The target is the N-terminal domain of a bifunctional DNA primase/polymerase from Actinomycetes. Its site combines the strand at the end of the chain with a nearby helix and loop.

Target sequence: MPNWVCADGKRPIQVDGSPASSTMPSTWSSFAEVLASNAGDGYGFMLGHGSGIGCHDLDNAFNDAGRLEPWAVDVLAAIESPIFAEVSQSGRGLHVFVHAVEVRGFRRSMPNGGGHEFYSRGRFIRTTGNVWSWF

Starting minibinder, 92 residues: MSEEKKEQLKELAKLIAKGNIKGAVIKVKKEDKEEFKKEIIKIFKDTLKKFGIDEVKIIFDPDRETENHMDVYVDVPLGGKKKREFIVVLLI

Backbone model:
Amino acid sequence: MPNWVCADGKRPIQVDGSPASSTMPSTWSSFAEVLASNAGDGYGFMLGHGSGIGCHDLDNAFNDAGRLEPWAVDVLAAIESPIFAEVSQSGRGLHVFVHAVEVRGFRRSMPNGGGHEFYSRGRFIRTTGNVWSWF
Amino acid sequence: MSEEKKEQLKELAKLIAKGNIKGAVIKVKKEDKEEFKKEIIKIFKDTLKKFGIDEVKIIFDPDRETENHMDVYVDVPLGGKKKREFIVVLLI
Repeated sequence: MPNWVCADGKRPIQVDGSPASSTMPSTWSSFAEVLASNAGDGYGFMLGHGSGIGCHDLDNAFNDAGRLEPWAVDVLAAIESPIFAEVSQSGRGLHVFVHAVEVRGFRRSMPNGGGHEFYSRGRFIRTTGNVWSWF
Repeated sequence: MSEEKKEQLKELAKLIAKGNIKGAVIKVKKEDKEEFKKEIIKIFKDTLKKFGIDEVKIIFDPDRETENHMDVYVDVPLGGKKKREFIVVLLI
């Protein structure tokens, strides 16, 4: 699946280090190609272009004690088709990758400074590899 | 509770023993809640003991439990210090 990019912080870059774009699939690469690259400090995933993958971005899902907010529990409980979950770069959020058709995204404010976003196209997600098991 | 779920709990315990996990979400049928509490304690203690870890604690947080979820903490002595792993159980 050629939806991967390298990353420099939250900036998507190609395997050669030049800028990548969430709207230009020619700038994306396979997972194997990004793993072989020395560009940047990490990796990212580009939603869309027939990937069939969406992402729930639960911002500030963890409180100061490191526990999930009640709203975040409700969002997790409603997800029907999880593929993969990880803790965000800040440590305060979750990315939950799901099977999804391409649709218009949304952004919702949630209690206690939280945010719930969903995207399935035209969006770069900086991945972390801070894996959460889900079963 | 299914044997598949029990095997998944064993695999999670192995990841915890190796320090390879940041958290977990586990879906559990509401009817299996009490069996799950007993099984996770047994499976985690048995599995972690095989990795030389005898001082594991599995803690259910009653103040954060609701009809649809419960929080589980696993306190593990890794690398000469105590580490707390967090598990969210979704009661479905």

The binder's first strand paired with the target's Val131 to Phe135, while its other strands faced the target's Arg67, Leu68 and the helix carrying Val73, Leu76 and Ala77. All structures and outcomes here were computed, and none was measured. Each design was made from, and compared with, the best so far, called the reference. Changes always name binder residues.

The first design was A24M, at a first-strand alanine lying against the target's Ser133. It was predicted to reduce affinity. No reliable pose emerged, perhaps because methionine needed more room than the paired strands allowed.

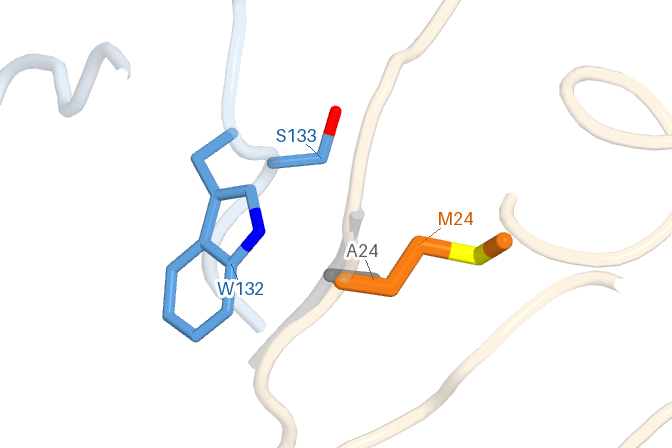
A24M near the target's Trp132 and Ser133, with the old side chain gray, the new one orange and target residues blue. Dashes in these pictures mark polar contacts in a single prediction; the text counts only contacts that most of the models share.

Q8D changed a first-helix glutamine that touched the target's Phe135. Modelled binding tightened, and this became the reference. Aspartate kept the contact, and the binder's Glu11 replaced Lys5 and Leu9 against that ring. These shifts do not clearly explain the gain.

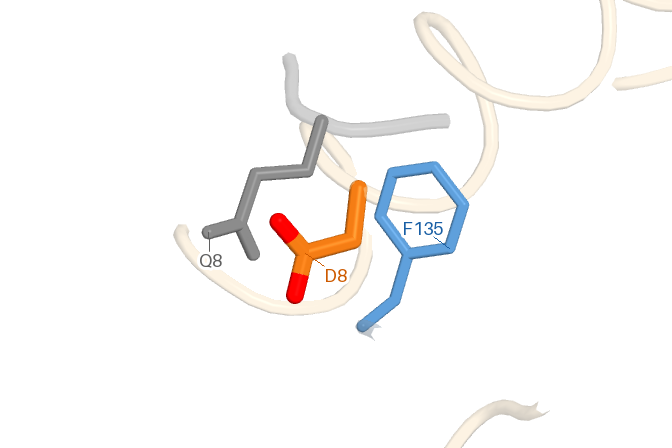
Q8D beside the target's Phe135.

V25L altered a valine that rested on the target's Trp132 and Trp134 and made backbone hydrogen bonds to Ser133 and Phe135. The predicted result was a superior binder, so the change was kept. Leucine preserved all of this and also reached the target's Leu76, probably filling the hydrophobic space better.

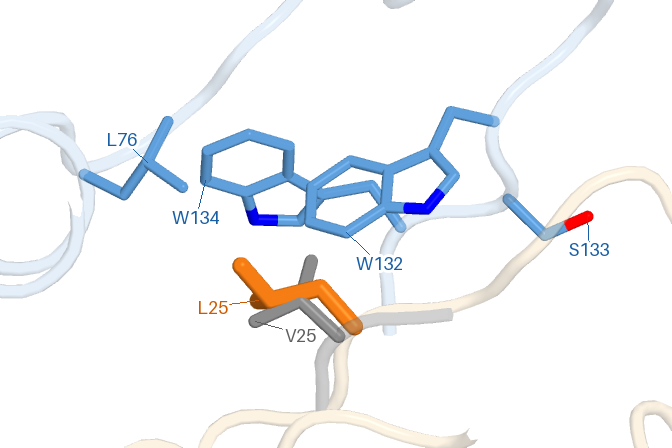
V25L with the target's Leu76, Trp132, Ser133 and Trp134.

Next came D8Q, L25F and F86T, at residues touching the target's Phe135, its Leu76 and tryptophans, and its Arg67, respectively. Computed affinity fell. Phe25 additionally reached the target's Ala85 and Leu94, while Thr86 traded Arg67 for Trp132. Extra contacts were not enough, though no single change can be blamed.

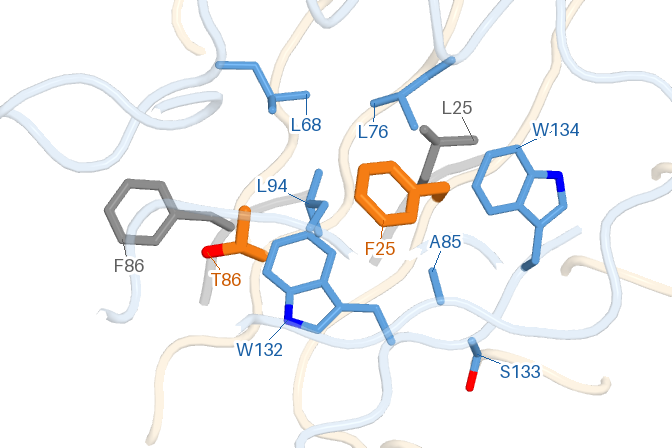
L25F and F86T with target residues including Leu68, Leu76, Ala85, Leu94 and Trp132.

R64K replaced a loop arginine that lay against the target's Arg67, despite their like charges, and hydrogen-bonded to the backbone of Leu68. It produced weaker predicted binding. Lysine still touched Arg67, and the binder's Asp71 gained a salt bridge there, but the backbone bond disappeared, a plausible cause.

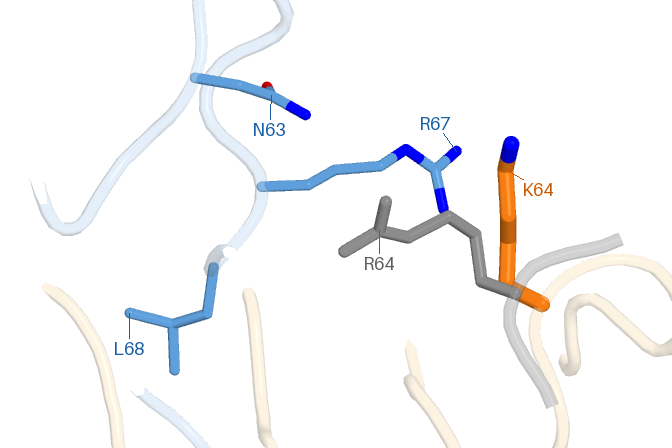
R64K near the target's Asn63, Arg67 and Leu68.

L12H, A24E and L25I changed residues that met the target's Phe135, Ser133, and Leu76 with the tryptophans, respectively. The model indicated a far inferior binder, with no dependable pose. Added polarity or crowding along the paired strand could be responsible, but the three were not separated.

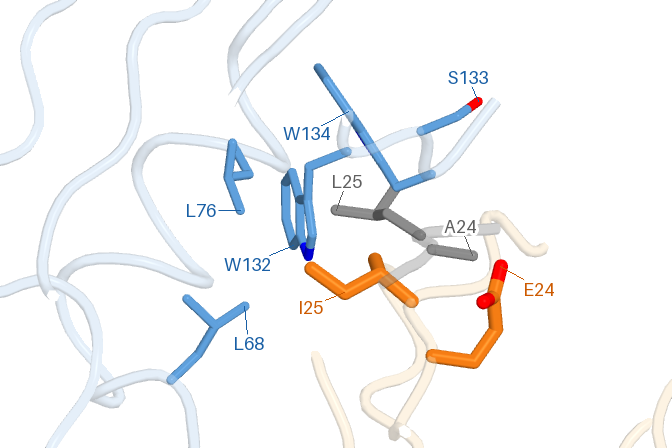
L25I and A24E with the target's Leu68, Leu76 and Trp132 to Trp134.

V88M lengthened a fourth-strand valine that sat on the target's Leu68 and Trp132. It was predicted to reduce affinity sharply, and the complex could not be modelled with confidence. A compact, branched side chain suits a strand, and this spot may have had no room for a longer one.

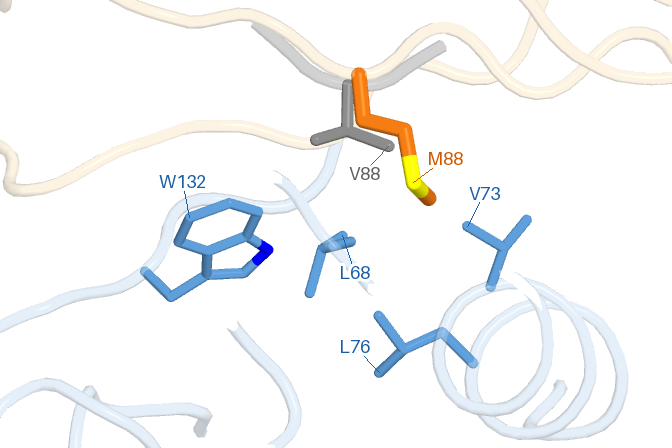
V88M among the target's Leu68, Val73, Leu76 and Trp132.

I21T changed a loop isoleucine, just before the first strand, that had no stable target contact. Computed binding became much tighter, making this the reference. Threonine hydrogen-bonded to both the backbone and side chain of the target's Ser133, and the binder's Lys22 gained contact with Val87. The new hydroxyl likely anchored this end of the strand pairing.

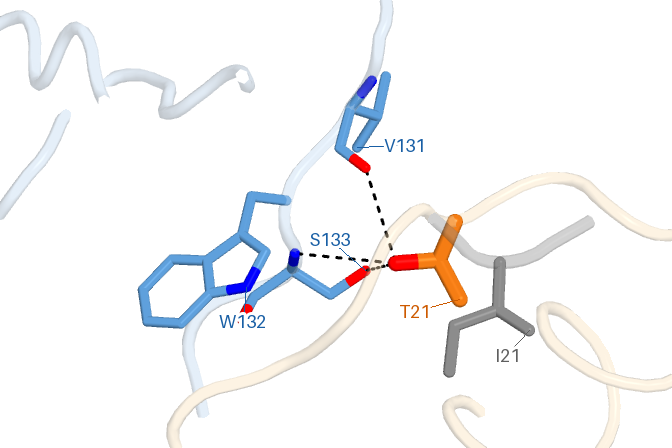
I21T beside the target's Val131, Trp132 and Ser133.

K14E, N20E and D71E came together. Lys14 had no lasting target contact, Asn20 grazed the target's Val131, and Asp71 grazed Arg67. The design was predicted to be roughly equivalent and was not adopted. All three positions stayed peripheral, which may explain the tolerance, although the binder's Lys27 gained a hydrogen bond to the backbone of the target's Glu80.

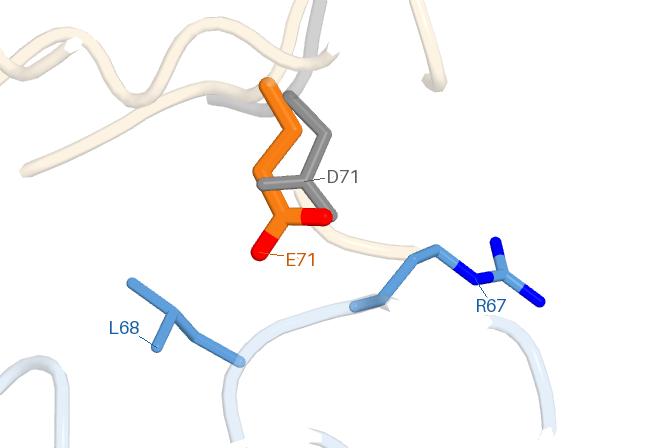
D71E near the target's Arg67 and Leu68.

Another design combined D8Q, at the contact with the target's Phe135, F36Y, in the second helix away from the interface, and D71E, at the edge of the target's Arg67. Predicted affinity dropped. Contacts hardly moved and offer no explanation, though undoing the earlier Q8D is a reasonable suspect.

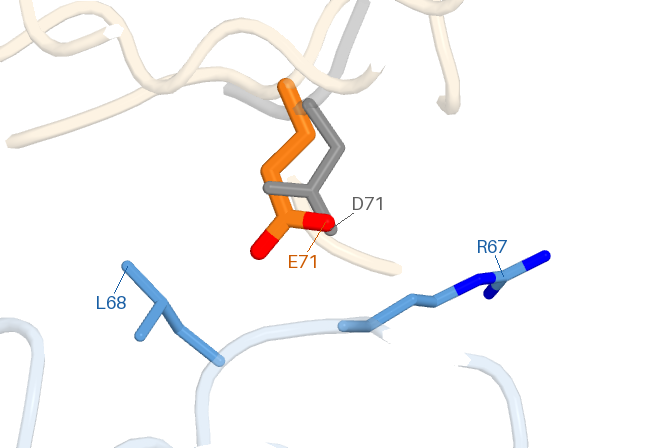
D71E with the target's Arg67 and Leu68.

A24Y, L25K and F86Y altered the residues facing the target's Ser133, its Leu76 and tryptophans, and its Arg67. Modelled binding was far weaker, and no trustworthy pose remained. Burying lysine among hydrophobic groups should be costly, but either tyrosine could also have contributed.

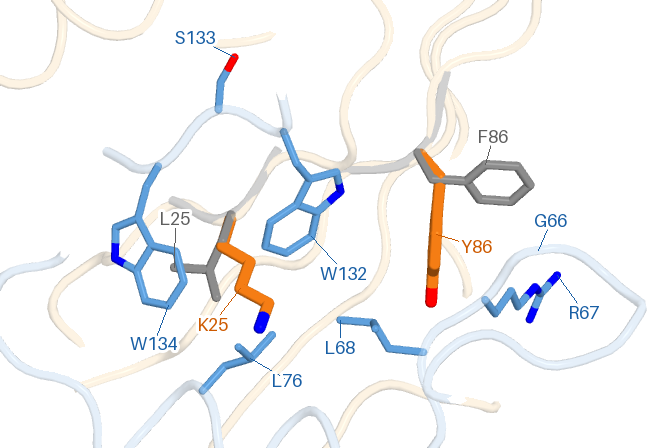
L25K and F86Y, overlaid on the reference's pose, with target residues including Arg67, Leu76, Trp132 and Trp134.

N20D changed the loop asparagine that brushed the target's Val131. The model gave an essentially equivalent binder, and the reference stayed. Aspartate made the same glancing contact, so its charge apparently mattered little here.

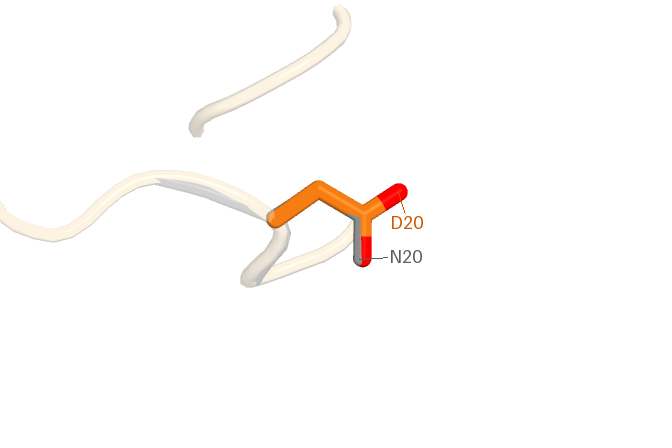
N20D, with no target residue near enough to be drawn.

D71E, F86M and L90F involved two residues near the target's Arg67 and a leucine on its Ala77. Together they were predicted to reduce affinity. Met86 added the target's Phe62 and Trp132, and Phe90 added Val73 and Leu76, but the binder's Tyr73 stopped packing against Arg67. The new packing may have disturbed the existing fit.

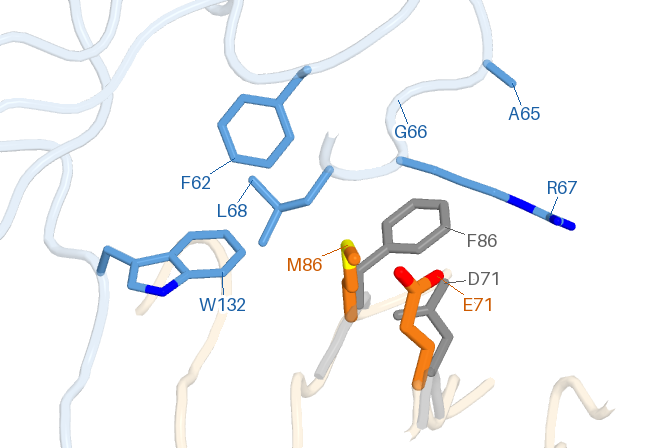
F86M and D71E with target residues including Phe62, Arg67, Leu68 and Trp132.

I26T replaced a first-strand isoleucine lying against the target's Phe135. It produced much weaker computed binding. Threonine kept that contact and hydrogen-bonded to the Phe135 backbone, but two other backbone bonds vanished, from the binder's Lys27 to Phe135 and from Thr21 to Ser133. The smaller, polar side chain seems to have unsettled both ends of the pairing.

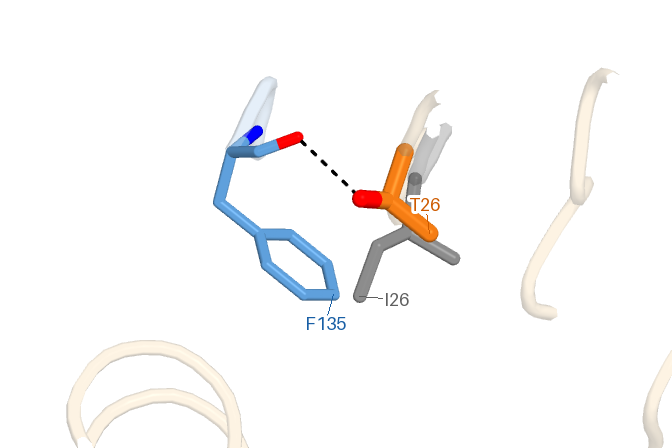
I26T beside the target's Phe135.

L12Y, K22S and A24N followed. Leu12 had touched the target's Phe135 and Ala24 its Ser133, while Lys22 lay on Val87 and Asn130 and bonded to Val131 backbone to backbone. The prediction was a much poorer binder without a credible pose. Enlarging position 24 was again a possible cause, though not an isolated one.

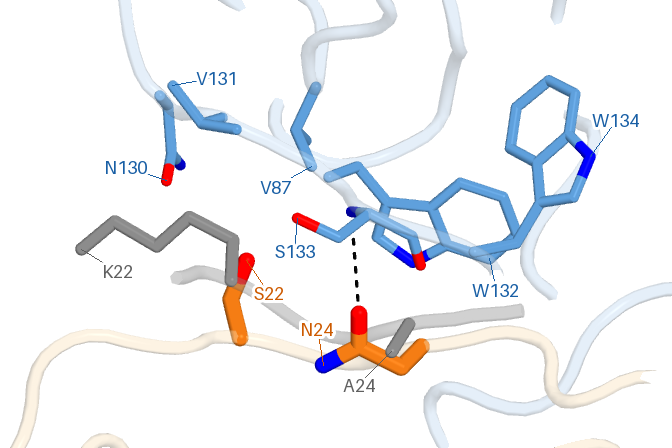
K22S and A24N with the target's Val87 and Asn130 to Trp134.

D8M, T21Q and A24W changed the binder's helix contact with the target's Phe135 and two contacts with Ser133. Predicted affinity fell steeply, and the binder could not be placed reliably. Losing the threonine hydroxyl and introducing a bulky tryptophan could each have hurt.

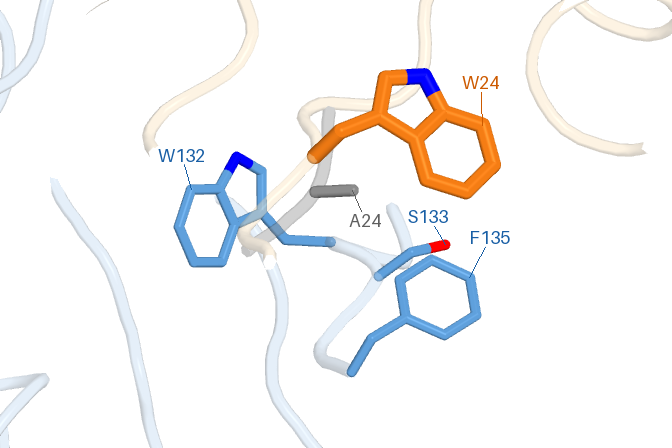
A24W near the target's Trp132, Ser133 and Phe135.

K22Q swapped the lysine that rested on the target's Val87 and Asn130 and paired with Val131. Modelled binding was about unaltered, so the reference stood. Glutamine kept all three contacts, suggesting that the backbone and side-chain length mattered more than charge.

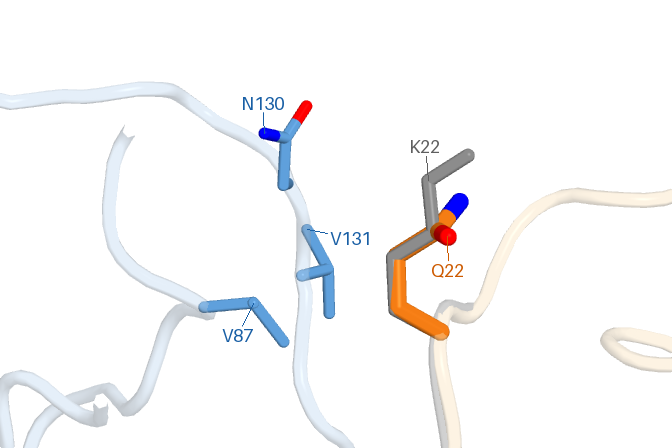
K22Q with the target's Val87, Asn130 and Val131.

N68K, D71E and Y73E were applied together. The binder's Asn68 had no consistent target contact, Asp71 skimmed the target's Arg67, and Tyr73 packed against and hydrogen-bonded to that arginine. The predicted result was a superior binder, which became the reference. Both glutamates formed salt bridges with Arg67, displacing the one from the binder's Asp61, while Lys68 stayed off the interface. The paired negative charges probably helped, but no change was tested alone.

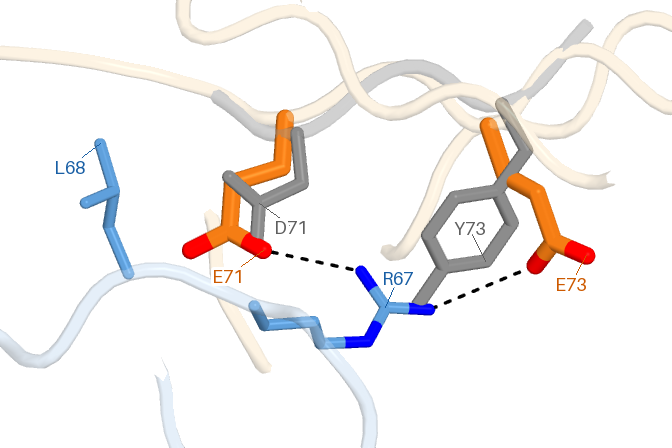
Y73E and D71E with the target's Arg67 and Leu68.

That design was the best overall, carrying Q8D, I21T, V25L, N68K, D71E and Y73E. Its interface was modelled with confidence, and it was predicted to bind far better than the start.

Final sequence: MSEEKKEDLKELAKLIAKGNTKGALIKVKKEDKEEFKKEIIKIFKDTLKKFGIDEVKIIFDPDRETEKHMEVEVDVPLGGKKKREFIVVLLI

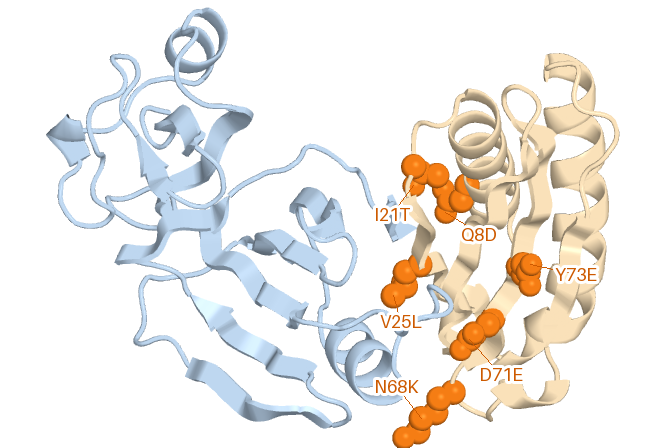
The final complex, with the target pale blue, the binder pale orange and side chains that differ from the start as orange spheres.

The predictions favor a binder whose residues 22 to 27 pair with the target's terminal strand. They favor threonine at binder position 21 to bond with the target's Ser133, small alanine at 24, and leucine at 25 to reach the target's Leu76 and both tryptophans. The target's Phe135 was best served by the binder's Ile26, Leu12 and Asp8. Elsewhere on the binder, they favor compact valine at 88, arginine over lysine at 64 and, tentatively, glutamates at 71 and 73 facing the target's Arg67. Positions 20 and 22 tolerated the modest polar swaps made singly.

They disfavor larger residues at binder position 24, threonine at 26 and methionine at 88, and probably a buried charge at 25. Adding hydrophobic contacts did not reliably improve predicted binding, so keeping the strand pairing intact comes first.